A phenylalanine on a strand, next to a hydrophobic stretch of helical surface, marks this site on a STAS-like domain-containing protein from Alphaproteobacteria. The binder is a 114-residue nanobody (VHH). All structures and binding effects described here are computed, and none is measured.

Target sequence: MNTVVFSIAKDFSPHPGPRYAKQGANSGESLRQHLMKILRDHPTKLLIDLDGTKGIGSSFLDEAFGGLVRSEHMSKNDLLNCFEFRSTLDPSYIVEIIDSINRAEPAATH

Starting nanobody: QVQLVETGGGLVQPGGSLRLSCTASGFTIEGFMMTWYRQAPGKQRELVAVISGSGQPGNYTDSVRGRFTISRDNTKNMVYLQMNSLKPEDTAVYYCNVLFGDSWGQGTQVTVSS

In silico complex, binder last:
Amino acid sequence: MNTVVFSIAKDFSPHPGPRYAKQGANSGESLRQHLMKILRDHPTKLLIDLDGTKGIGSSFLDEAFGGLVRSEHMSKNDLLNCFEFRSTLDPSYIVEIIDSINRAEPAATH
Amino acid sequence: QVQLVETGGGLVQPGGSLRLSCTASGFTIEGFMMTWYRQAPGKQRELVAVISGSGQPGNYTDSVRGRFTISRDNTKNMVYLQMNSLKPEDTAVYYCNVLFGDSWGQGTQVTVSS
Repeated sequence: MNTVVFSIAKDFSPHPGPRYAKQGANSGESLRQHLMKILRDHPTKLLIDLDGTKGIGSSFLDEAFGGLVRSEHMSKNDLLNCFEFRSTLDPSYIVEIIDSINRAEPAATH
Repeated sequence: QVQLVETGGGLVQPGGSLRLSCTASGFTIEGFMMTWYRQAPGKQRELVAVISGSGQPGNYTDSVRGRFTISRDNTKNMVYLQMNSLKPEDTAVYYCNVLFGDSWGQGTQVTVSS
């Protein structure tokens, strides 16, 4: 499976926005939905490049990437097969993504 | 079962060097992003370095950039961390893992004497 670079700044927006699309443009929810469409339409491994934005909020990252577990029901193994991450200018974004994925739970039944 | 064995730690003086090794078993590391973490006593675990599935170094924390180098040998199923110009602040137990992995080894102790 070929790895394709997806730059958040270039291929989505240099101005990542809020958590949910209802709250405003360029949301973490919108990014998640966009990534899922790419993976469905063309099975590939995506290298997510986080460099070059004007800043990325924790809630955006949590929805975009933690939401892969919560809302899209991807396992950690699925994530390993589908994604890699690069953030050379601010390595803390990688830590935030890892933390968001690790604390995310698939939808629970009660 | 996924297992990770870290080796190469020890006691060194400030300015010294160590090379850590990570041997993976129970899965093949080729194509997967691999990480090194460290945890000092009384501190939260912190990411040290990541290396892409293709073997390109992805990221280092600011505190180690220019001093540490992550590398891999897929034929041996191993990951390495070359640590140069060691400082007392680098004292920690070092762990490797696959990205998002939840099976941890015992780690290897690195102690930089003050």

Numbering is sequential along each chain and follows no antibody scheme. In the starting model, CDR3 lies against the target's F85 and the helical residues L79, L80, I98 and I101. CDR1 and CDR2 meet the strands around K45 and E84 and the loop at S87 and T88. Every mutation is in the binder, and each mutant is built on and compared with the running best, initially the starting nanobody.

## Mutant 1: F32R

F32, in CDR1, rests against the target's L80. Here is what F32R is predicted to do: it lowers affinity. The mutant has no reliable docked model, so its contacts are unknown. One possibility is that a positive charge is unwelcome between the greasy L80 and the target's nearby K45.

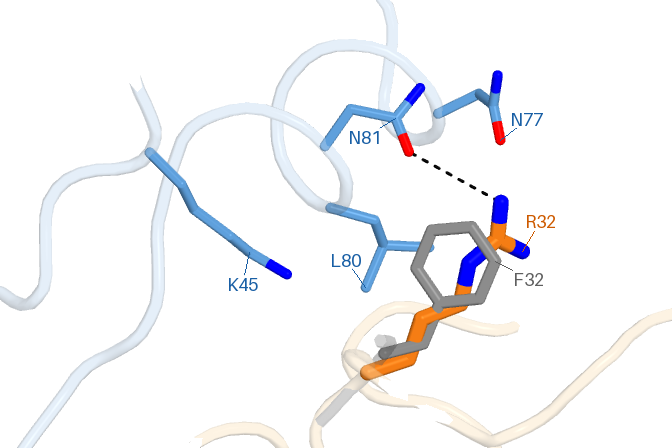
F32R near the target's K45, N77, L80 and N81, with the old side chain in gray, the new one in orange and target residues in blue. In every panel, a dashed line is a polar contact in that particular model; only those that persist from model to model count as bonds in the text.

## Mutant 2: V50L, S52A, N59K, F100I

In CDR2, V50 grazes the target's I94 and S52 grazes E84, while N59 hydrogen-bonds to the S87 backbone and touches T88 and I94. F100, in CDR3, sits among the target's L79, L80, F85, I98 and I101. If these four mutations were made, binding would probably be severely compromised. No dependable complex emerges. The set removes both a hydrogen-bonding amide and a well-surrounded ring, but the blame cannot be assigned to any one change.

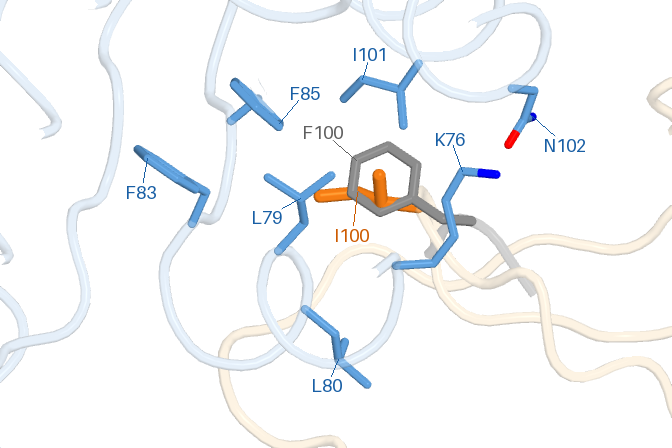
F100I, with target residues including L79, L80, F85 and I101.

## Mutant 3: F100L

This mutant changes only F100, the ring lodged between the target's F85 and its helices. With leucine there, predicted binding is greatly diminished, and the nanobody cannot be placed with confidence. Leucine is hydrophobic too, so greasiness alone seems insufficient. The pocket probably needs the broad, flat face of a ring to reach all its walls.

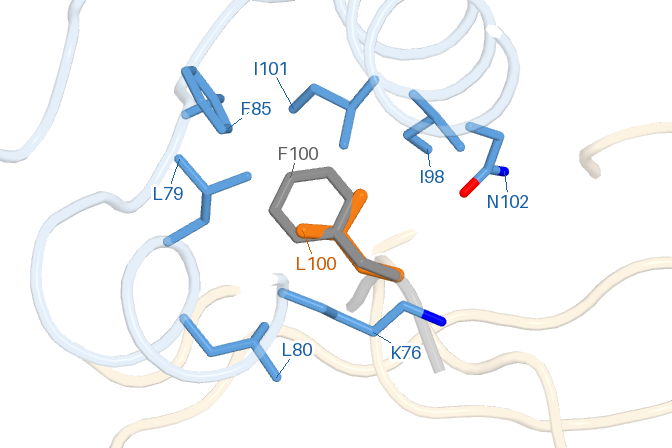
F100L beside the target's L79, L80, F85, I98 and I101.

## Mutant 4: F100W

F100W puts a larger aromatic group in place of the ring that touches the target's L79, L80, F85, I98 and I101. It lowers predicted affinity sharply and leaves the docking uncertain. The fused rings of tryptophan may be too wide for the pocket. Together with the leucine result, this suggests a close fit to the size and shape of phenylalanine.

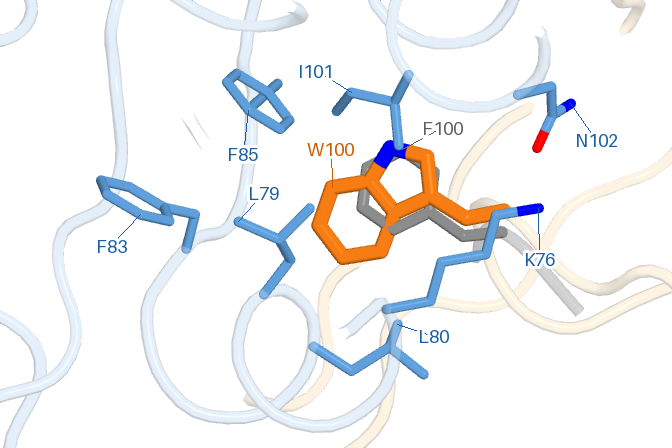
F100W among the target's K76, L79, L80, F85 and I101.

## Mutant 5: M33N

M33, in CDR1, lies along the target's strand at E84 and F85. If M33N were made, binding would probably be much weaker. The model settles on no clear arrangement. Asparagine is shorter than methionine, so it may give up the packing while holding its polar amide too far from the strand to bond in return.

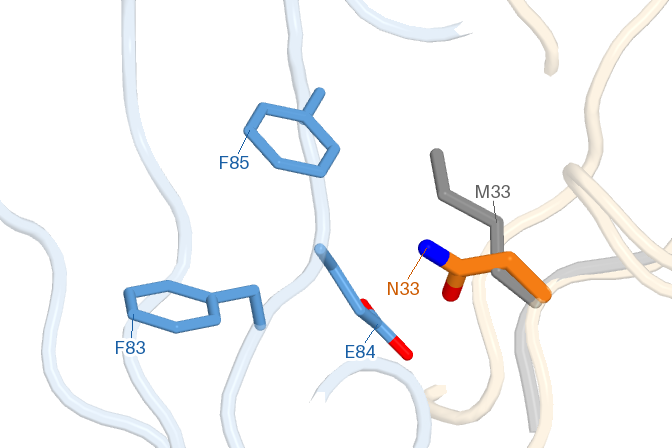
M33N overlaid on the earlier design's pose, beside the target's F83, E84 and F85.

## Mutant 6: S52K, G58D, N59L, L99F

S52 and G58 lightly brush the target's E84 and T88, respectively. N59 bonds to the target's S87 backbone, and L99, in CDR3, leans on its F85 and I98. With all four replaced, predicted binding is greatly diminished, and no trustworthy complex forms. Leucine cannot make the side-chain hydrogen bond of N59, and phenylalanine may crowd position 99, though neither effect is isolated here.

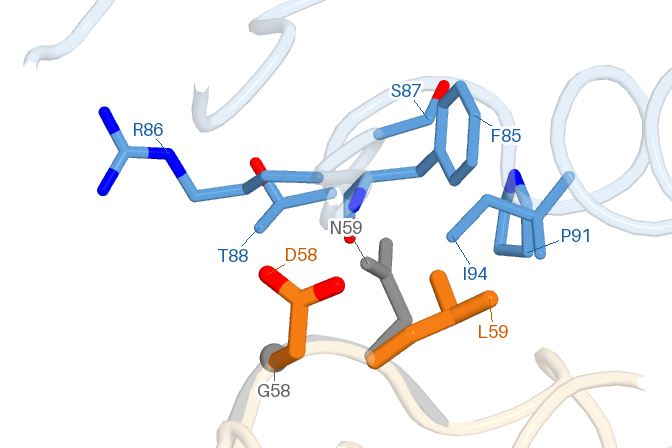
N59L and G58D overlaid on the earlier design's pose, near the target's R86, S87, T88 and I94.

## Mutant 7: V98P

V98, at the start of CDR3, touches the target's L80. V98P is predicted to cut affinity steeply, and the binding mode becomes unclear. Proline lacks a backbone NH and restricts the chain's angles, so it could distort the short loop that presents the binder's F100.

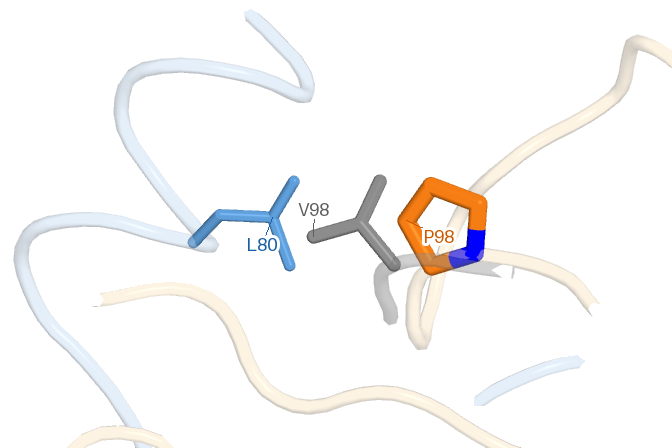
V98P next to the target's L80.

## Mutant 8: L99Y

L99 fills space beside the target's F85 and I98. If L99Y were made, binding would probably be badly compromised. There is no reliable complex to inspect. A long, rigid ring tipped with a hydroxyl is plausibly a poor match for a tight hydrophobic space.

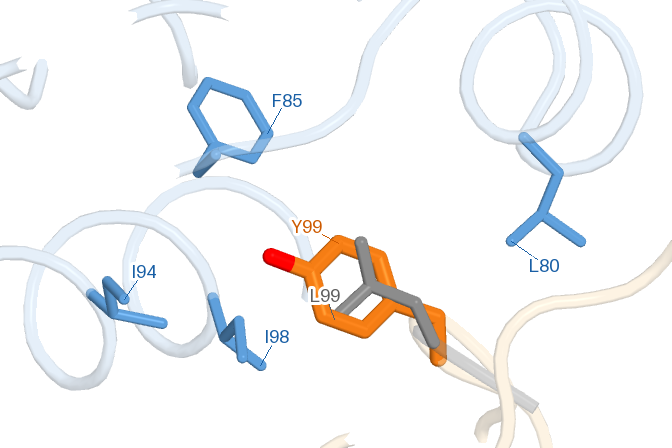
L99Y with the target's L80, F85, I94 and I98.

## Mutant 9: V98I, L99M

V98 contacts the target's L80, and L99 contacts its F85 and I98. In the double mutant, predicted binding is much diminished, again without a well-defined docking. Both changes preserve hydrophobicity, which suggests that shape matters in this part of CDR3. Either the added bulk at 98 or the longer, more flexible chain at 99 could be responsible.

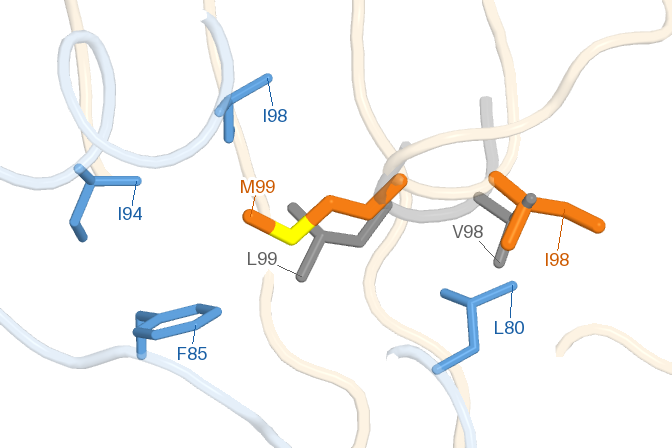
V98I and L99M near the target's L80, F85, I94 and I98.

## Mutant 10: L99I

L99I moves the branch point of the side chain that meets the target's F85 and I98, without changing its size. This raises predicted affinity by a large margin, and the mutant becomes the running best.

I99 keeps the contact with I98 but no longer packs against F85, so extra contacts do not explain the gain. Branching next to the backbone favors an extended chain, which may steady CDR3 and help seat the binder's F100.

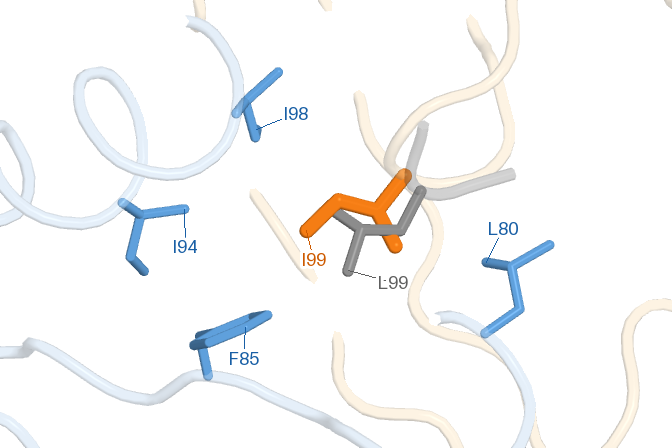
L99I alongside the target's L80, F85, I94 and I98.

## Mutant 11: G53A

G53, in CDR2, hydrogen-bonds through its backbone to the target's E84. If G53A were made, binding would probably be strongly impaired. A53 still makes that bond, so the contacts leave the loss unexplained. A methyl group close to a carboxylate, with no polar interaction to offer, may be part of the cost.

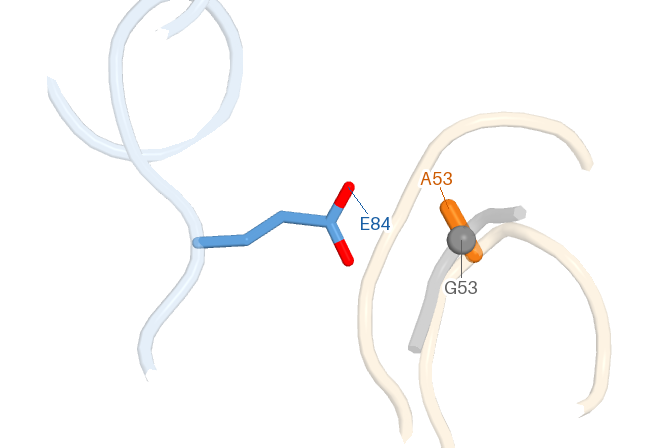
G53A beside the target's E84.

## Mutant 12: M33Q

M33Q places an amide on the side chain lying against the target's E84 and F85. Predicted binding is enhanced, and the mutation joins L99I in the running best.

Q33 retains both contacts and adds a hydrogen bond to the F85 backbone. Glutamine is about as long as methionine and one carbon longer than asparagine, which probably lets it reach the strand where N33 could not. Elsewhere, the binder's framework residue R65 regains a bond to the target's T88 backbone that is also seen in the starting model.

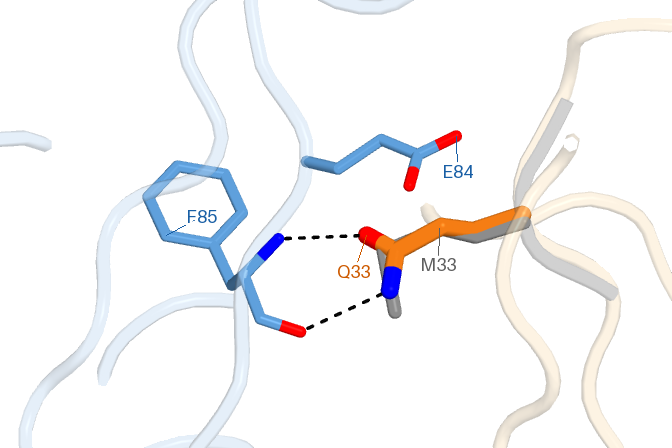
M33Q against the target's E84 and F85.

## Mutant 13: G31P, G53S

Both glycines make backbone hydrogen bonds, G31 in CDR1 to the target's K45 and G53 to its E84. Together the mutations raise predicted affinity, and both are carried forward.

The backbone bonds survive, and S53 adds a side-chain hydrogen bond to E84, although the binder's N59 loses one to the target's T88 backbone. Unlike alanine, serine offers the carboxylate a partner, while proline may stiffen CDR1. Neither mutation is tested alone, so the credit belongs to the pair.

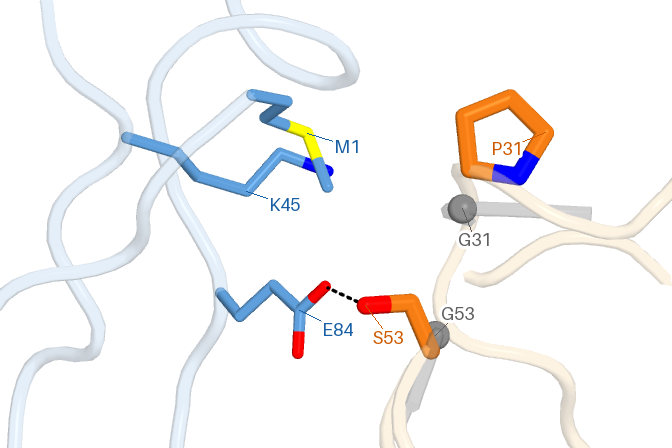
G31P and G53S with the target's M1, K45 and E84.

## Mutant 14: F32Y

F32Y adds a hydroxyl to the ring resting on the target's L80. If this mutation were made, binding would probably be almost untouched, so the running best keeps F32. Y32 lies against L80 as before, and the hydroxyl finds no steady partner, which likely explains the lack of effect.

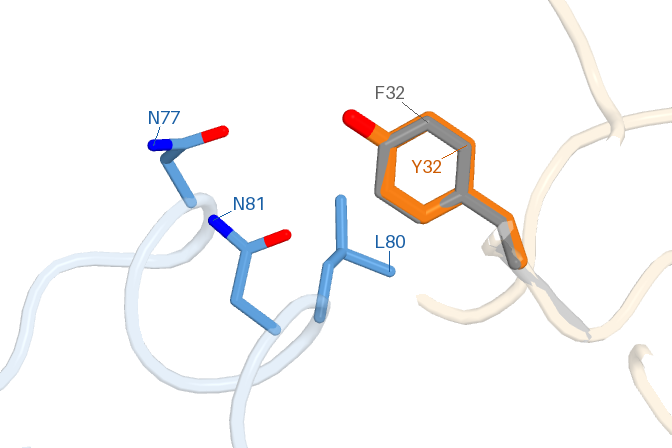
F32Y near the target's N77, L80 and N81.

## Mutant 15: S52T, Q56R, P57D, G58K

All four positions are in CDR2. S52 and G58 just skim the target's E84 and T88, and Q56 and P57 make no lasting contact. In this mutant, predicted binding is enhanced, and the whole set enters the running best.

D57 lies against the target's R86 and forms a salt bridge with it. T52 brushes the target's L47, E84 and F85, K58 stays at the fringe of T88, and R56 has no steady partner. The new charge pair is the most plausible source of the gain, but no mutant isolates it.

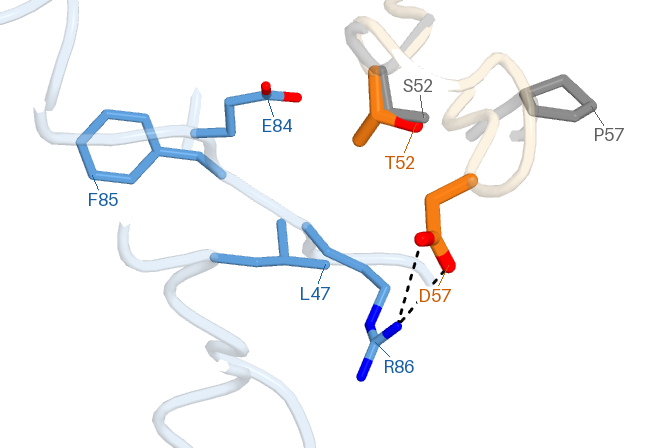
S52T and P57D beside the target's L47, E84, F85 and R86.

## Mutant 16: F100H

F100 still occupies the pocket formed by the target's L79, L80, F85, I98 and I101. F100H lowers predicted affinity heavily. H100 keeps I98 and I101 but loses L79, L80 and F85. The smaller, more polar ring apparently covers only one side of the pocket, so being aromatic is not enough either.

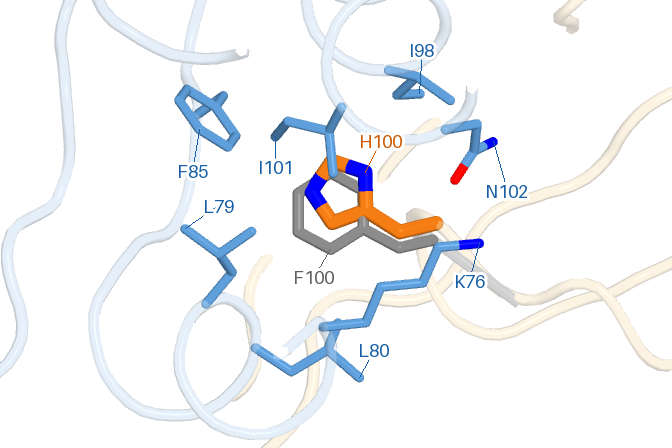
F100H among the target's L79, L80, F85, I98 and I101.

## Mutant 17: F32T

F32T replaces the ring on the target's L80 with a small polar side chain. If it were made, binding would probably be about the same, and the running best stays as it is. T32 has no consistent contact with the target, so the ring appears dispensable here. That suggests the earlier F32R result owes more to arginine's charge or length than to lost packing.

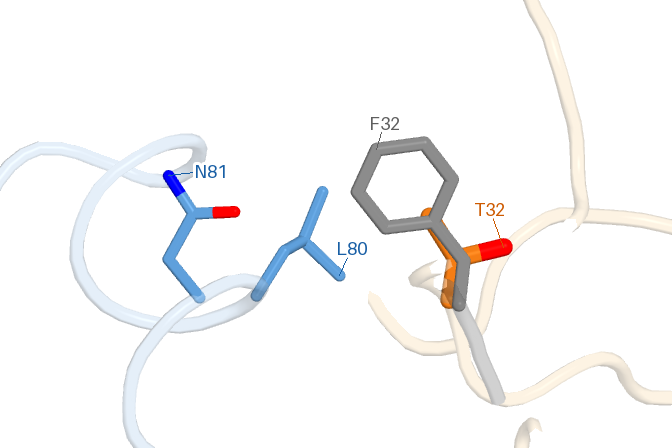
F32T next to the target's L80 and N81.

## Mutant 18: S53D, F100H

S53 bonds to the target's E84 through both backbone and side chain, and F100 fills the hydrophobic pocket. With both mutated, predicted binding is greatly diminished, and the docking is no longer reliable. F100H alone already causes a large predicted loss. D53 may also repel E84, but its share cannot be separated.

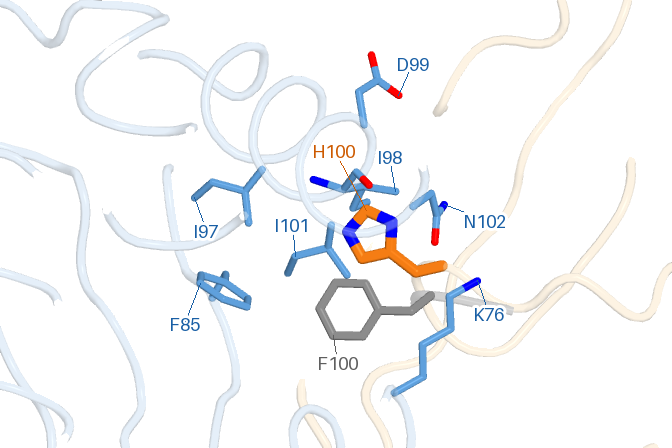
F100H overlaid on the earlier design's pose, with target residues including F85, I98 and I101.

## The final design

The best design overall is mutant 15, which carries G31P, M33Q, S52T, G53S, Q56R, P57D, G58K and L99I. It is predicted to bind far better than the starting nanobody, and its interface is modelled with confidence.

Final sequence: QVQLVETGGGLVQPGGSLRLSCTASGFTIEPFQMTWYRQAPGKQRELVAVITSSGRDKNYTDSVRGRFTISRDNTKNMVYLQMNSLKPEDTAVYYCNVIFGDSWGQGTQVTVSS

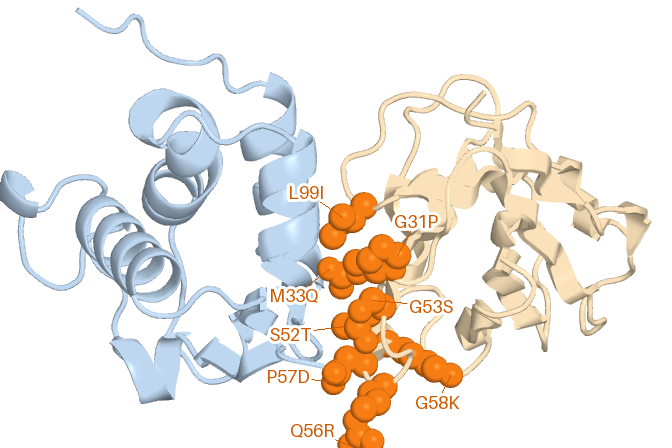
The final complex, with the target in pale blue, the binder in pale orange and side chains that differ from the start as orange spheres.

## What the target wants

The predictions favor a hydrophobic CDR3 of precise shape. Binder position 100 wants phenylalanine for the pocket of L79, L80, F85, I98 and I101, with leucine, tryptophan and histidine each faring far worse. Position 99 prefers the compact, beta-branched isoleucine against the target's I98, and V98 is best left on the target's L80.

Along the target's strands and loop, the predictions favor polar groups with the right reach. Binder Q33 bonds to the F85 backbone, S53 to E84 and the P31 backbone to K45, while D57 pairs with R86. In the final model, binder N59 bonds to the backbone of both S87 and T88, R65 bonds to that of T88, and D102 forms a salt bridge with the target's K76. Support for P31, S53 and D57 comes only from combined mutants, and N59 is never changed alone.

Binder position 32 is more forgiving, accepting phenylalanine, tyrosine or threonine. The predictions argue against arginine there, asparagine at 33, alanine at 53, proline at 98, tyrosine at 99 and any of the tested replacements for F100.